# Substitutions in a minibinder against an EfeO-type cupredoxin-like domain

The target was an EfeO-type cupredoxin-like domain-containing protein from Gammaproteobacteria.

Target sequence: MLKRSVMQHKVKRVISYMLLVMTSYSALAQREEFNIILKSHLFYPAEMTIPSNKKIKLIIDNQDASVEEFDSFSLNREKVLFPKQKSIIYIGPLSPGHYDFFGEYHPSSARGTIIVTDPELGTAVDGGTDNVN

Starting binder: EEVLVLEDVNEGDDYNEESRFLDFLSDLSRYLEKVAADGDEEGMRFAAEAFERFMAKRRRRLREERLRRRLQ

Predicted structure:
Amino acid sequence: MLKRSVMQHKVKRVISYMLLVMTSYSALAQREEFNIILKSHLFYPAEMTIPSNKKIKLIIDNQDASVEEFDSFSLNREKVLFPKQKSIIYIGPLSPGHYDFFGEYHPSSARGTIIVTDPELGTAVDGGTDNVN
Amino acid sequence: EEVLVLEDVNEGDDYNEESRFLDFLSDLSRYLEKVAADGDEEGMRFAAEAFERFMAKRRRRLREERLRRRLQ
């Protein structure tokens, strides 16, 4: 009786620790998802804001009937975008800044920018940004 | 201290030539399944072009990496 009660407490501790570890592991594996649509050789949105210092999952939905390629020197990413298909690009962690990208097949129209902001600066900036005071 | 093991796993850049290749093959495979099922000859042409272009870029990057190592 007493040995079984002590064993149950030890087992509960191990299970609790494993649950904590799995929960933490899931949170580390979880990435914020951001969607971009490619249509008529244009990216929508053309400017997208994401948080700094986090791993990000970009989902690019090529709604055109032609192939394209997401290309970015600053992100160091090249990804072929097949017609009528979603593609995933993992980026980050990134420092705050602007990270341009373009479609290699239509570079004059298919363009965009990933704007990376510090969550704290983004919050603070809401209260006084662009006061060209 | 045990947390350090998990952080070490995440310190490297996960984006490399192997990941790029596997991601490309996965996307290409999904596309080829649809194109073949639909009998889409233009889509087959796009797939072949994308594969050839991707492999050419991959061969160039691997050659450049070997050259950099020899010039060290």

All structures and binding changes described here were predicted by computation, not observed in experiments.

## Round 1: Tyr31 to Lys

Tyr31, in the binder's first helix, lay against the target's Phe82 and Pro83 and made a backbone hydrogen bond to Gln85. Lysine here was strongly disfavored by the calculation. No reliable pose emerged, but a flexible, charged chain probably could not replace an aromatic ring on that nonpolar patch. The starting binder remained the working design.

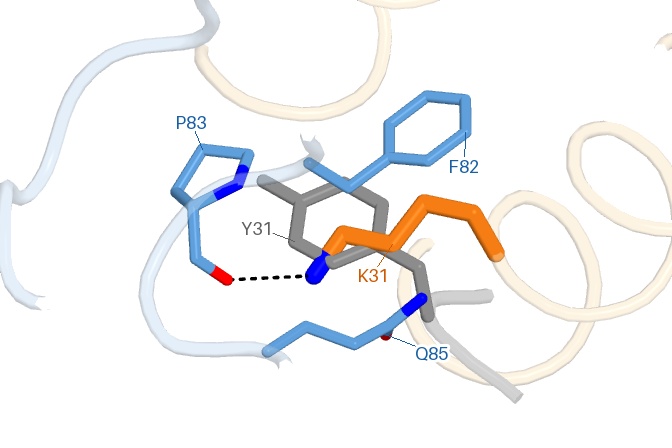
Tyr31 to Lys beside the target's Phe82, Pro83 and Gln85, with the old side chain gray, the new one orange and target residues blue. Only one of the repeated predictions is pictured each time, with dashes for its possible hydrogen bonds; the discussion ignores those that don't recur across predictions.

## Round 2: Lys34 to Asn and Ala50 to Gly

Lys34, in the first helix, grazed the target's Lys84, while Ala50, in the second, rested on Phe82. The pair was predicted to weaken binding and was dropped. In a shifted pose, Asn34 only brushed Gln85, and Gly50 scarcely reached Val80 and Phe82. Glycine removes a packing methyl group and tends to destabilize helices, although either substitution could have been responsible.

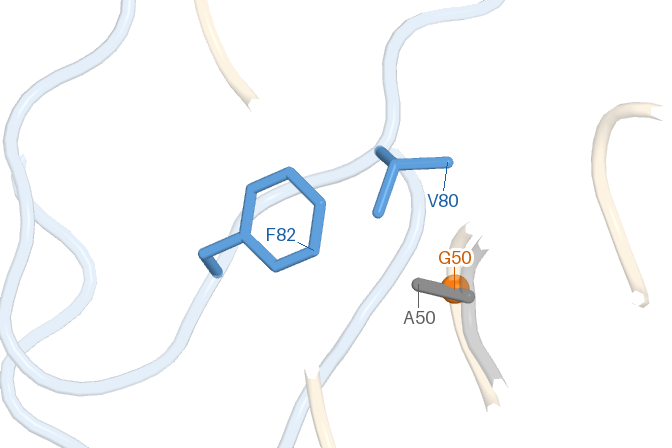
Ala50 to Gly near the target's Val80 and Phe82, with the old binder laid onto the new pose.

## Round 3: Phe46 to Glu

Phe46, in the second helix, contacted the target's loop residues Ser66 and Pro83. The glutamate variant was a better predicted binder and became the working design. The pose moved, setting Glu46 against the target's Val67 and taking the binder's Ala50 off Phe82. These contacts did not explain the gain.

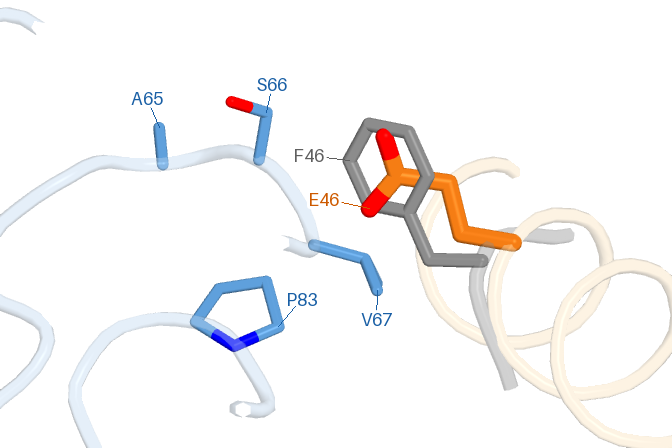
Phe46 to Glu near the target's Ala65, Ser66, Val67 and Pro83.

## Round 4: Glu2 to Pro and Asp27 to Glu

Glu2, near the N-terminus, had no steady contact. Asp27, in the first helix, formed a salt bridge with the target's Lys79, touched Phe82 and made a backbone hydrogen bond to Gln85. Predicted binding was essentially unchanged, and neither substitution was kept. Pro2 stayed free, while Glu27 retained the salt bridge and Phe82 contact in a shifted pose but lost the Gln85 bond. Either acid apparently could reach the lysine.

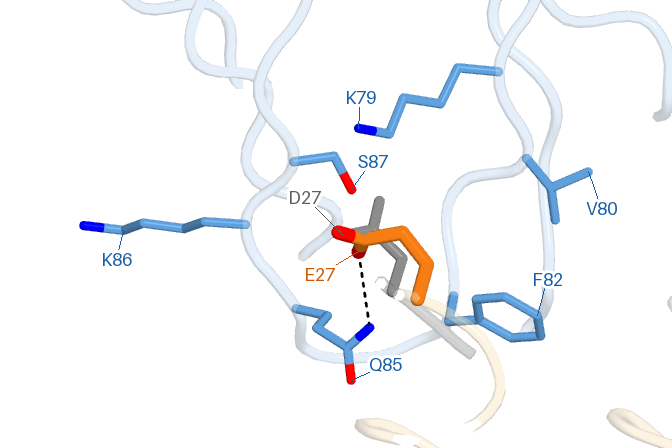
Asp27 to Glu with the target's Lys79, Val80, Phe82 and Gln85 to Ser87.

## Round 5: Lys34 to Leu and Glu46 to Phe

In the working design, Lys34 hydrogen-bonded to the backbone of the target's Pro83 and Lys84, and Glu46 touched Val67. The calculation favored the two substitutions, and both were carried forward. The restored Phe46 covered Ser66, Val67 and Pro83, whereas Leu34 only skimmed Gln85. The pose changed, bringing the binder's Val3 and Leu4 against Gln85 and drawing its Phe24 and Asp27 off Phe82. Leucine may therefore have acted indirectly, by altering how the binder's N-terminal segment sat.

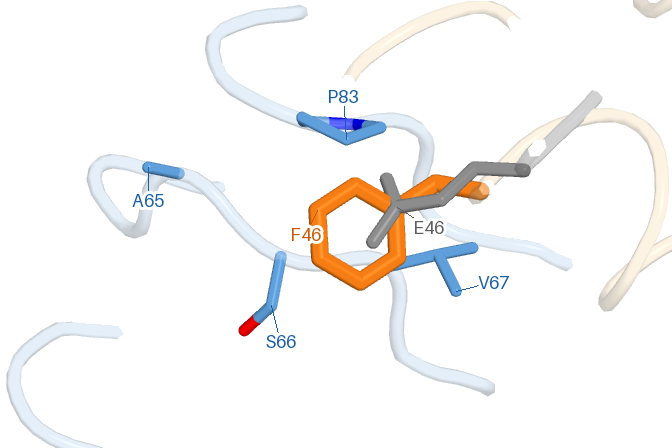
Glu46 to Phe near the target's Ala65, Ser66, Val67 and Pro83.

## Round 6: Leu6 to Val and Asp13 to Tyr

Leu6, in the binder's strand, paired backbone to backbone with the target's Lys86 and Ile88, made a backbone hydrogen bond to Lys79 and leaned on Phe82. Asp13, in the following loop, formed a salt bridge with the target's Lys55. This combination was computed to be unfavorable and was discarded. Val6 kept the pairing but touched Gln85 and Ser87 instead of Phe82 and Lys79. Tyr13 merely lay against Lys55, which also lost its salt bridge to the binder's Glu11. Lost packing and lost charge pairing were both plausible causes.

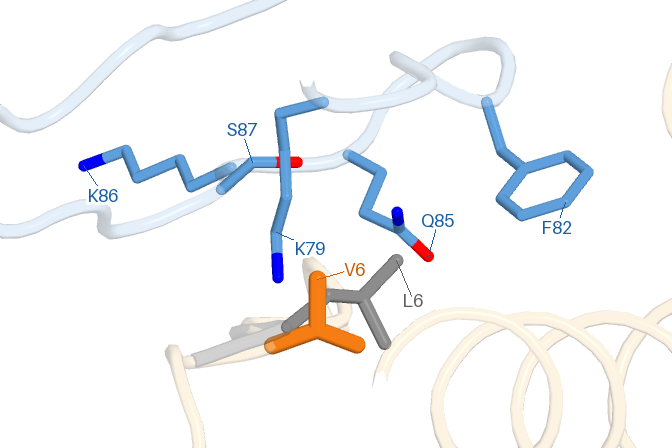
Leu6 to Val with the target's Lys79, Phe82 and Gln85 to Ser87.

## Round 7: Leu6 to Phe

Leu6, the strand residue touching the target's Phe82, was next replaced alone. The calculation was indifferent, so leucine stayed. Phe6 preserved the strand pairing and contacted Phe82, Gln85 and Ser87, though the Lys79 bond disappeared. Reaching Phe82 seemed to matter more than that bond.

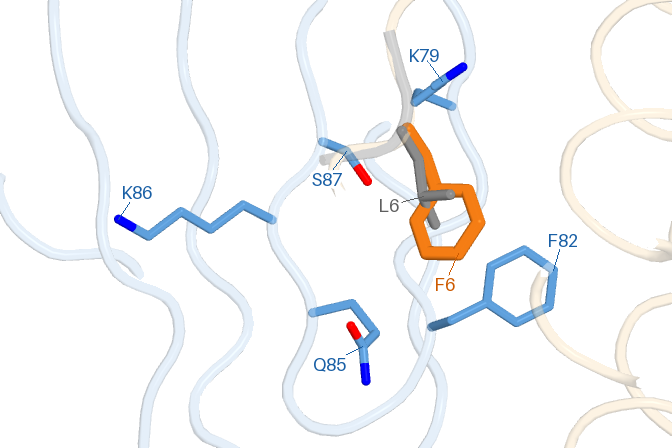
Leu6 to Phe with the target's Lys79, Phe82 and Gln85 to Ser87.

## Round 8: Tyr15 to Trp and Glu49 to Leu

Tyr15, in a binder loop, lay along the target's Asn76 and Arg77 and hydrogen-bonded to the backbone of Glu78. Glu49, in the second helix, touched the target's Tyr105. The pair was expected neither to help nor to hurt and was not adopted. Trp15 retained only Arg77, and Leu49 still met Tyr105. Those two packing contacts may have sufficed without the tyrosine hydroxyl or the negative charge.

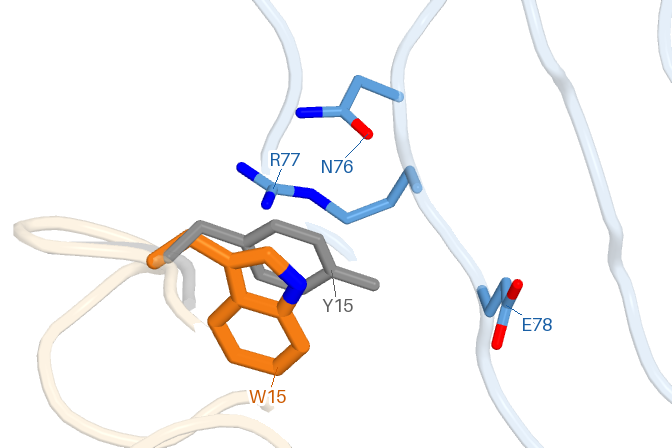
Tyr15 to Trp beside the target's Asn76, Arg77 and Glu78.

## Round 9: Leu6 to Thr and Ala47 to Val

Leu6 contacted the target's Phe82 from the paired strand, and Ala47, in the second helix, just reached the same ring. The result was a poorer predicted binder, which was set aside. Thr6 kept the pairing and hydrogen-bonded to the target's Ser87 but lost Phe82 and Lys79, while Val47 had no steady contact. Threonine was probably too short and polar, though valine's poor fit to helices could also have contributed.

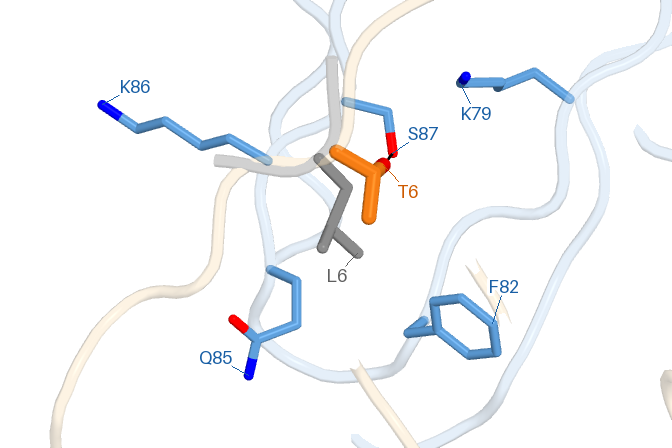
Leu6 to Thr with the target's Lys79, Phe82 and Gln85 to Ser87.

## Round 10: Phe46 to Leu

Phe46 spanned the target's Ser66, Val67 and Pro83. Leucine made no appreciable difference to predicted binding and was not retained. It touched Ala65, Val67 and Pro83 only lightly, while the binder's Ala50 gained contact with Val67 and its Phe24 with Phe82. Taken with the glutamate result, this suggested that the ring was dispensable.

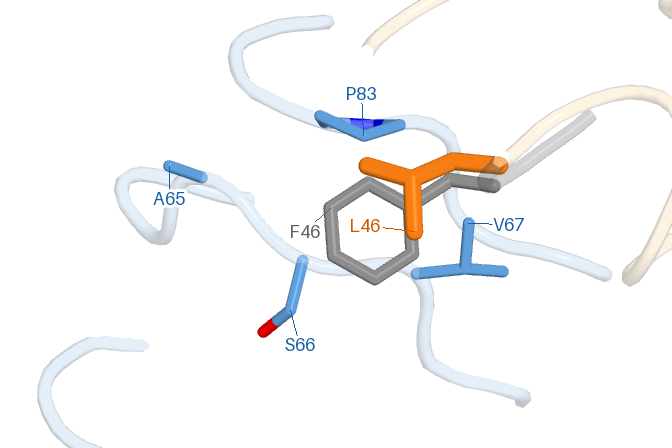
Phe46 to Leu near the target's Ala65, Ser66, Val67 and Pro83.

## Round 11: Leu6 to Val

Valine now replaced Leu6, with its Phe82 contact and strand hydrogen bonds to the target, without a second substitution. It was expected to hurt binding, and leucine remained. Val6 made only marginal contact with Lys86 and Ile88, and the binder's Val5 and Glu7 came away from Ile88. The pairing loosened more than in round 6, but both valine models missed Phe82, suggesting that this position needed a longer side chain.

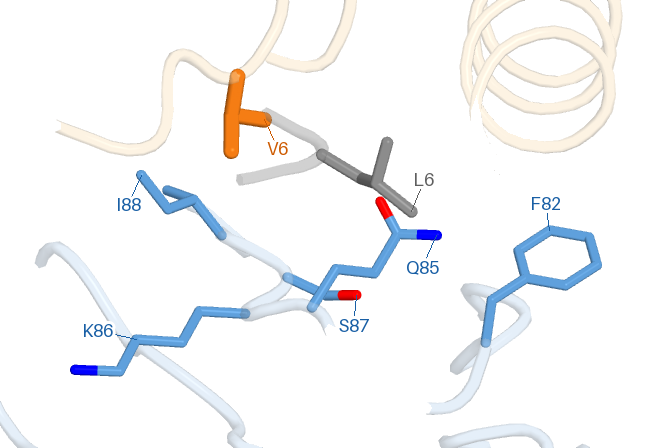
Leu6 to Val with the target's Phe82 and Gln85 to Ile88.

## Round 12: Glu2 to Asp

The binder's Glu2 made glancing contact with the target's Gln85. Shortening it was computed to be neutral, and the working design stood. Asp2 had no steady partner, consistent with a position at the fringe of the interface.

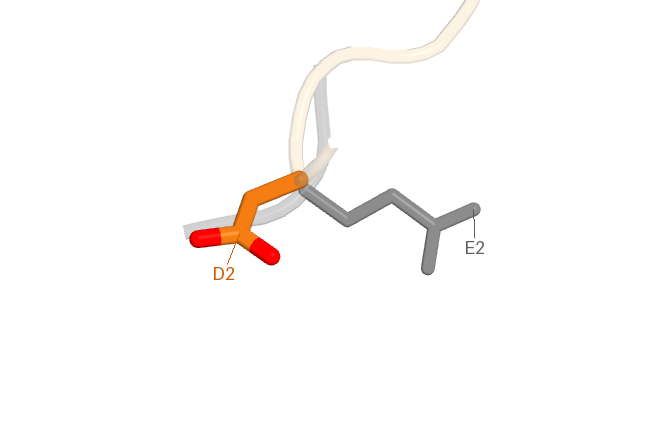
Glu2 to Asp, with no target residue close enough to be drawn.

## Round 13: Leu4 to Thr and Asp8 to Met

These residues flanked the binder's strand. Leu4 contacted the target's Gln85 and paired with the backbone of Lys86, while Asp8 formed a salt bridge with Lys79 and paired with the backbone of Ile88. The calculation disfavored the double substitution, which was dropped. The pose shifted and neither new residue held a steady contact. The strand had probably lost its anchors at both ends, but their separate contributions were unresolved.

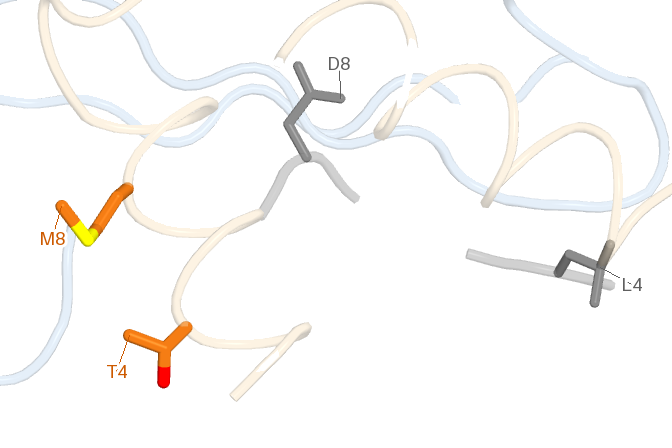
Leu4 to Thr and Asp8 to Met, with the old binder laid onto the new pose and no target residue close enough to be drawn.

## Round 14: Glu11 to Asp and Lys57 to His

Glu11, in a binder loop, formed salt bridges with the target's Arg31 and Lys55 and touched Tyr90. Lys57, in the second helix, engaged the target's acidic cluster of Glu69, Asp71, Glu78 and Glu104. Together the substitutions were predicted to weaken binding and were not kept. Asp11 retained Tyr90 and a backbone bond to Lys55 but neither salt bridge. His57, shorter and mostly uncharged, reached only Glu104. Either loss of charge pairing could have accounted for the decline.

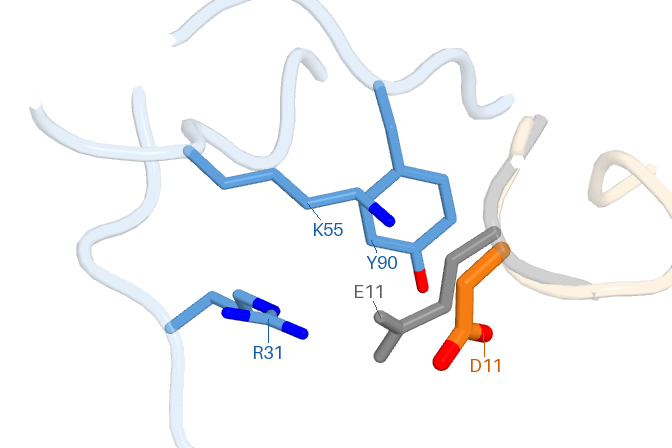
Glu11 to Asp near the target's Arg31, Lys55 and Tyr90.

## Round 15: Leu6 to Phe and Asp38 to Asn

Leu6 lay against the target's Phe82, whereas Asp38, in the first helix, had no steady contact. Predicted binding held level, leaving the working design in place. Asn38 stayed out of the interface, and Phe6 again kept both the strand pairing and Phe82, supporting the idea that either large hydrophobic residue would serve.

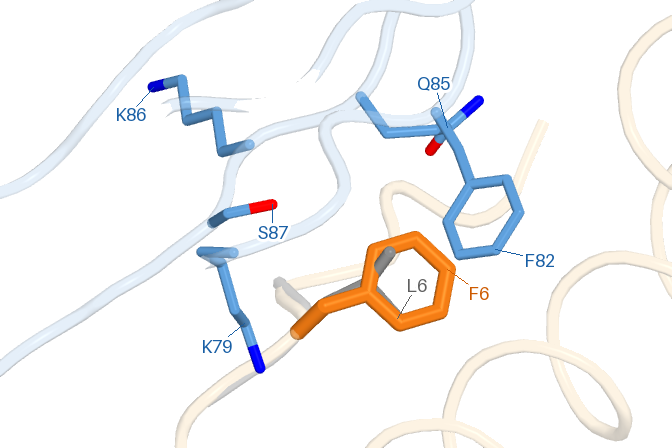
Leu6 to Phe with the target's Lys79, Phe82 and Gln85 to Ser87.

## Round 16: Glu7 to Phe

Glu7, in the binder's strand, lay across the target's Ile88 and Tyr90 and hydrogen-bonded to the tyrosine. Phenylalanine was computed to be unfavorable and was rejected. The pose shifted, leaving Phe7 without a steady contact and pulling the binder's Val3 and Leu4 off Gln85. The ring could not make the hydrogen bond and may have been too bulky for the site.

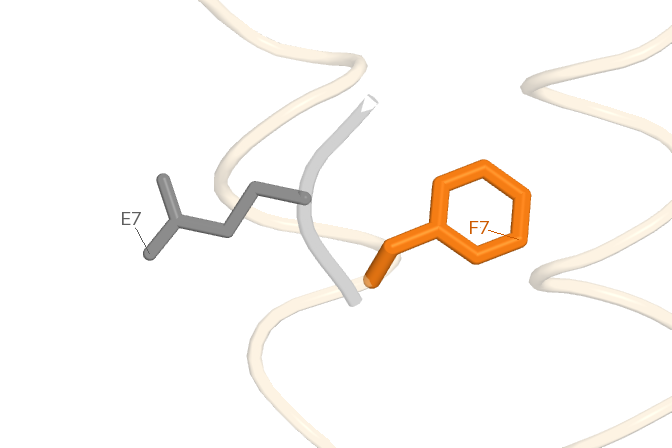
Glu7 to Phe, with the old binder laid onto the new pose and no target residue close enough to be drawn.

## The final design

The best design was the one from round 5: EEVLVLEDVNEGDDYNEESRFLDFLSDLSRYLELVAADGDEEGMRFAAEAFERFMAKRRRRLREERLRRRLQ

It had a confidently modelled interface and was a far better predicted binder than the start. Because Phe46 had been restored, Lys34 to Leu was the only net substitution and so accounted for that difference, although Leu34 itself hardly touched the target.

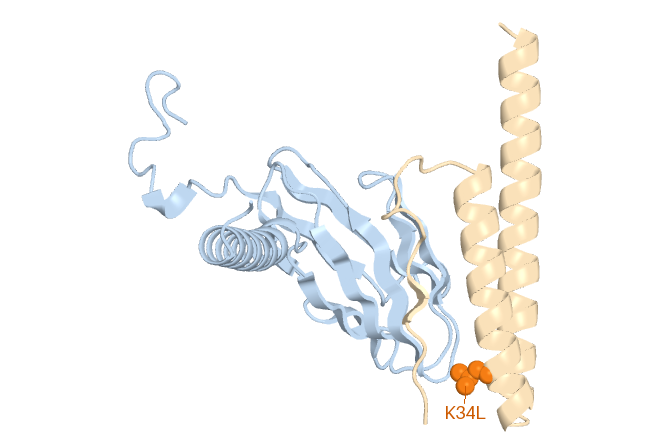
The final complex, with the target pale blue, the binder pale orange and the side chain that differs from the start as orange spheres.

## What this target wants from a binder

The predictions favored a binder strand paired with the target's Lys86 to Ile88, with nonpolar cover for the neighboring Phe82 and Pro83. On the binder, that meant leucine or phenylalanine at position 6, tyrosine rather than lysine at 31, and leucine rather than lysine at 34. Glu7 suited the target's Tyr90, where a phenylalanine did not.

Around this core, the favored designs kept Leu4 and matched the target's charges: Asp8 and an acid at 27 for Lys79, Glu11 and Asp13 for the basic patch around Lys55, and Lys57 for the acidic cluster. That evidence came from paired substitutions, so it was less certain for any one residue. Binder positions 2, 15, 38, 46 and 49 appeared tolerant of the changes tried. The calculations argued against short, branched residues at position 6, against loosening the strand and against side chains too short or too neutral to keep the salt bridges.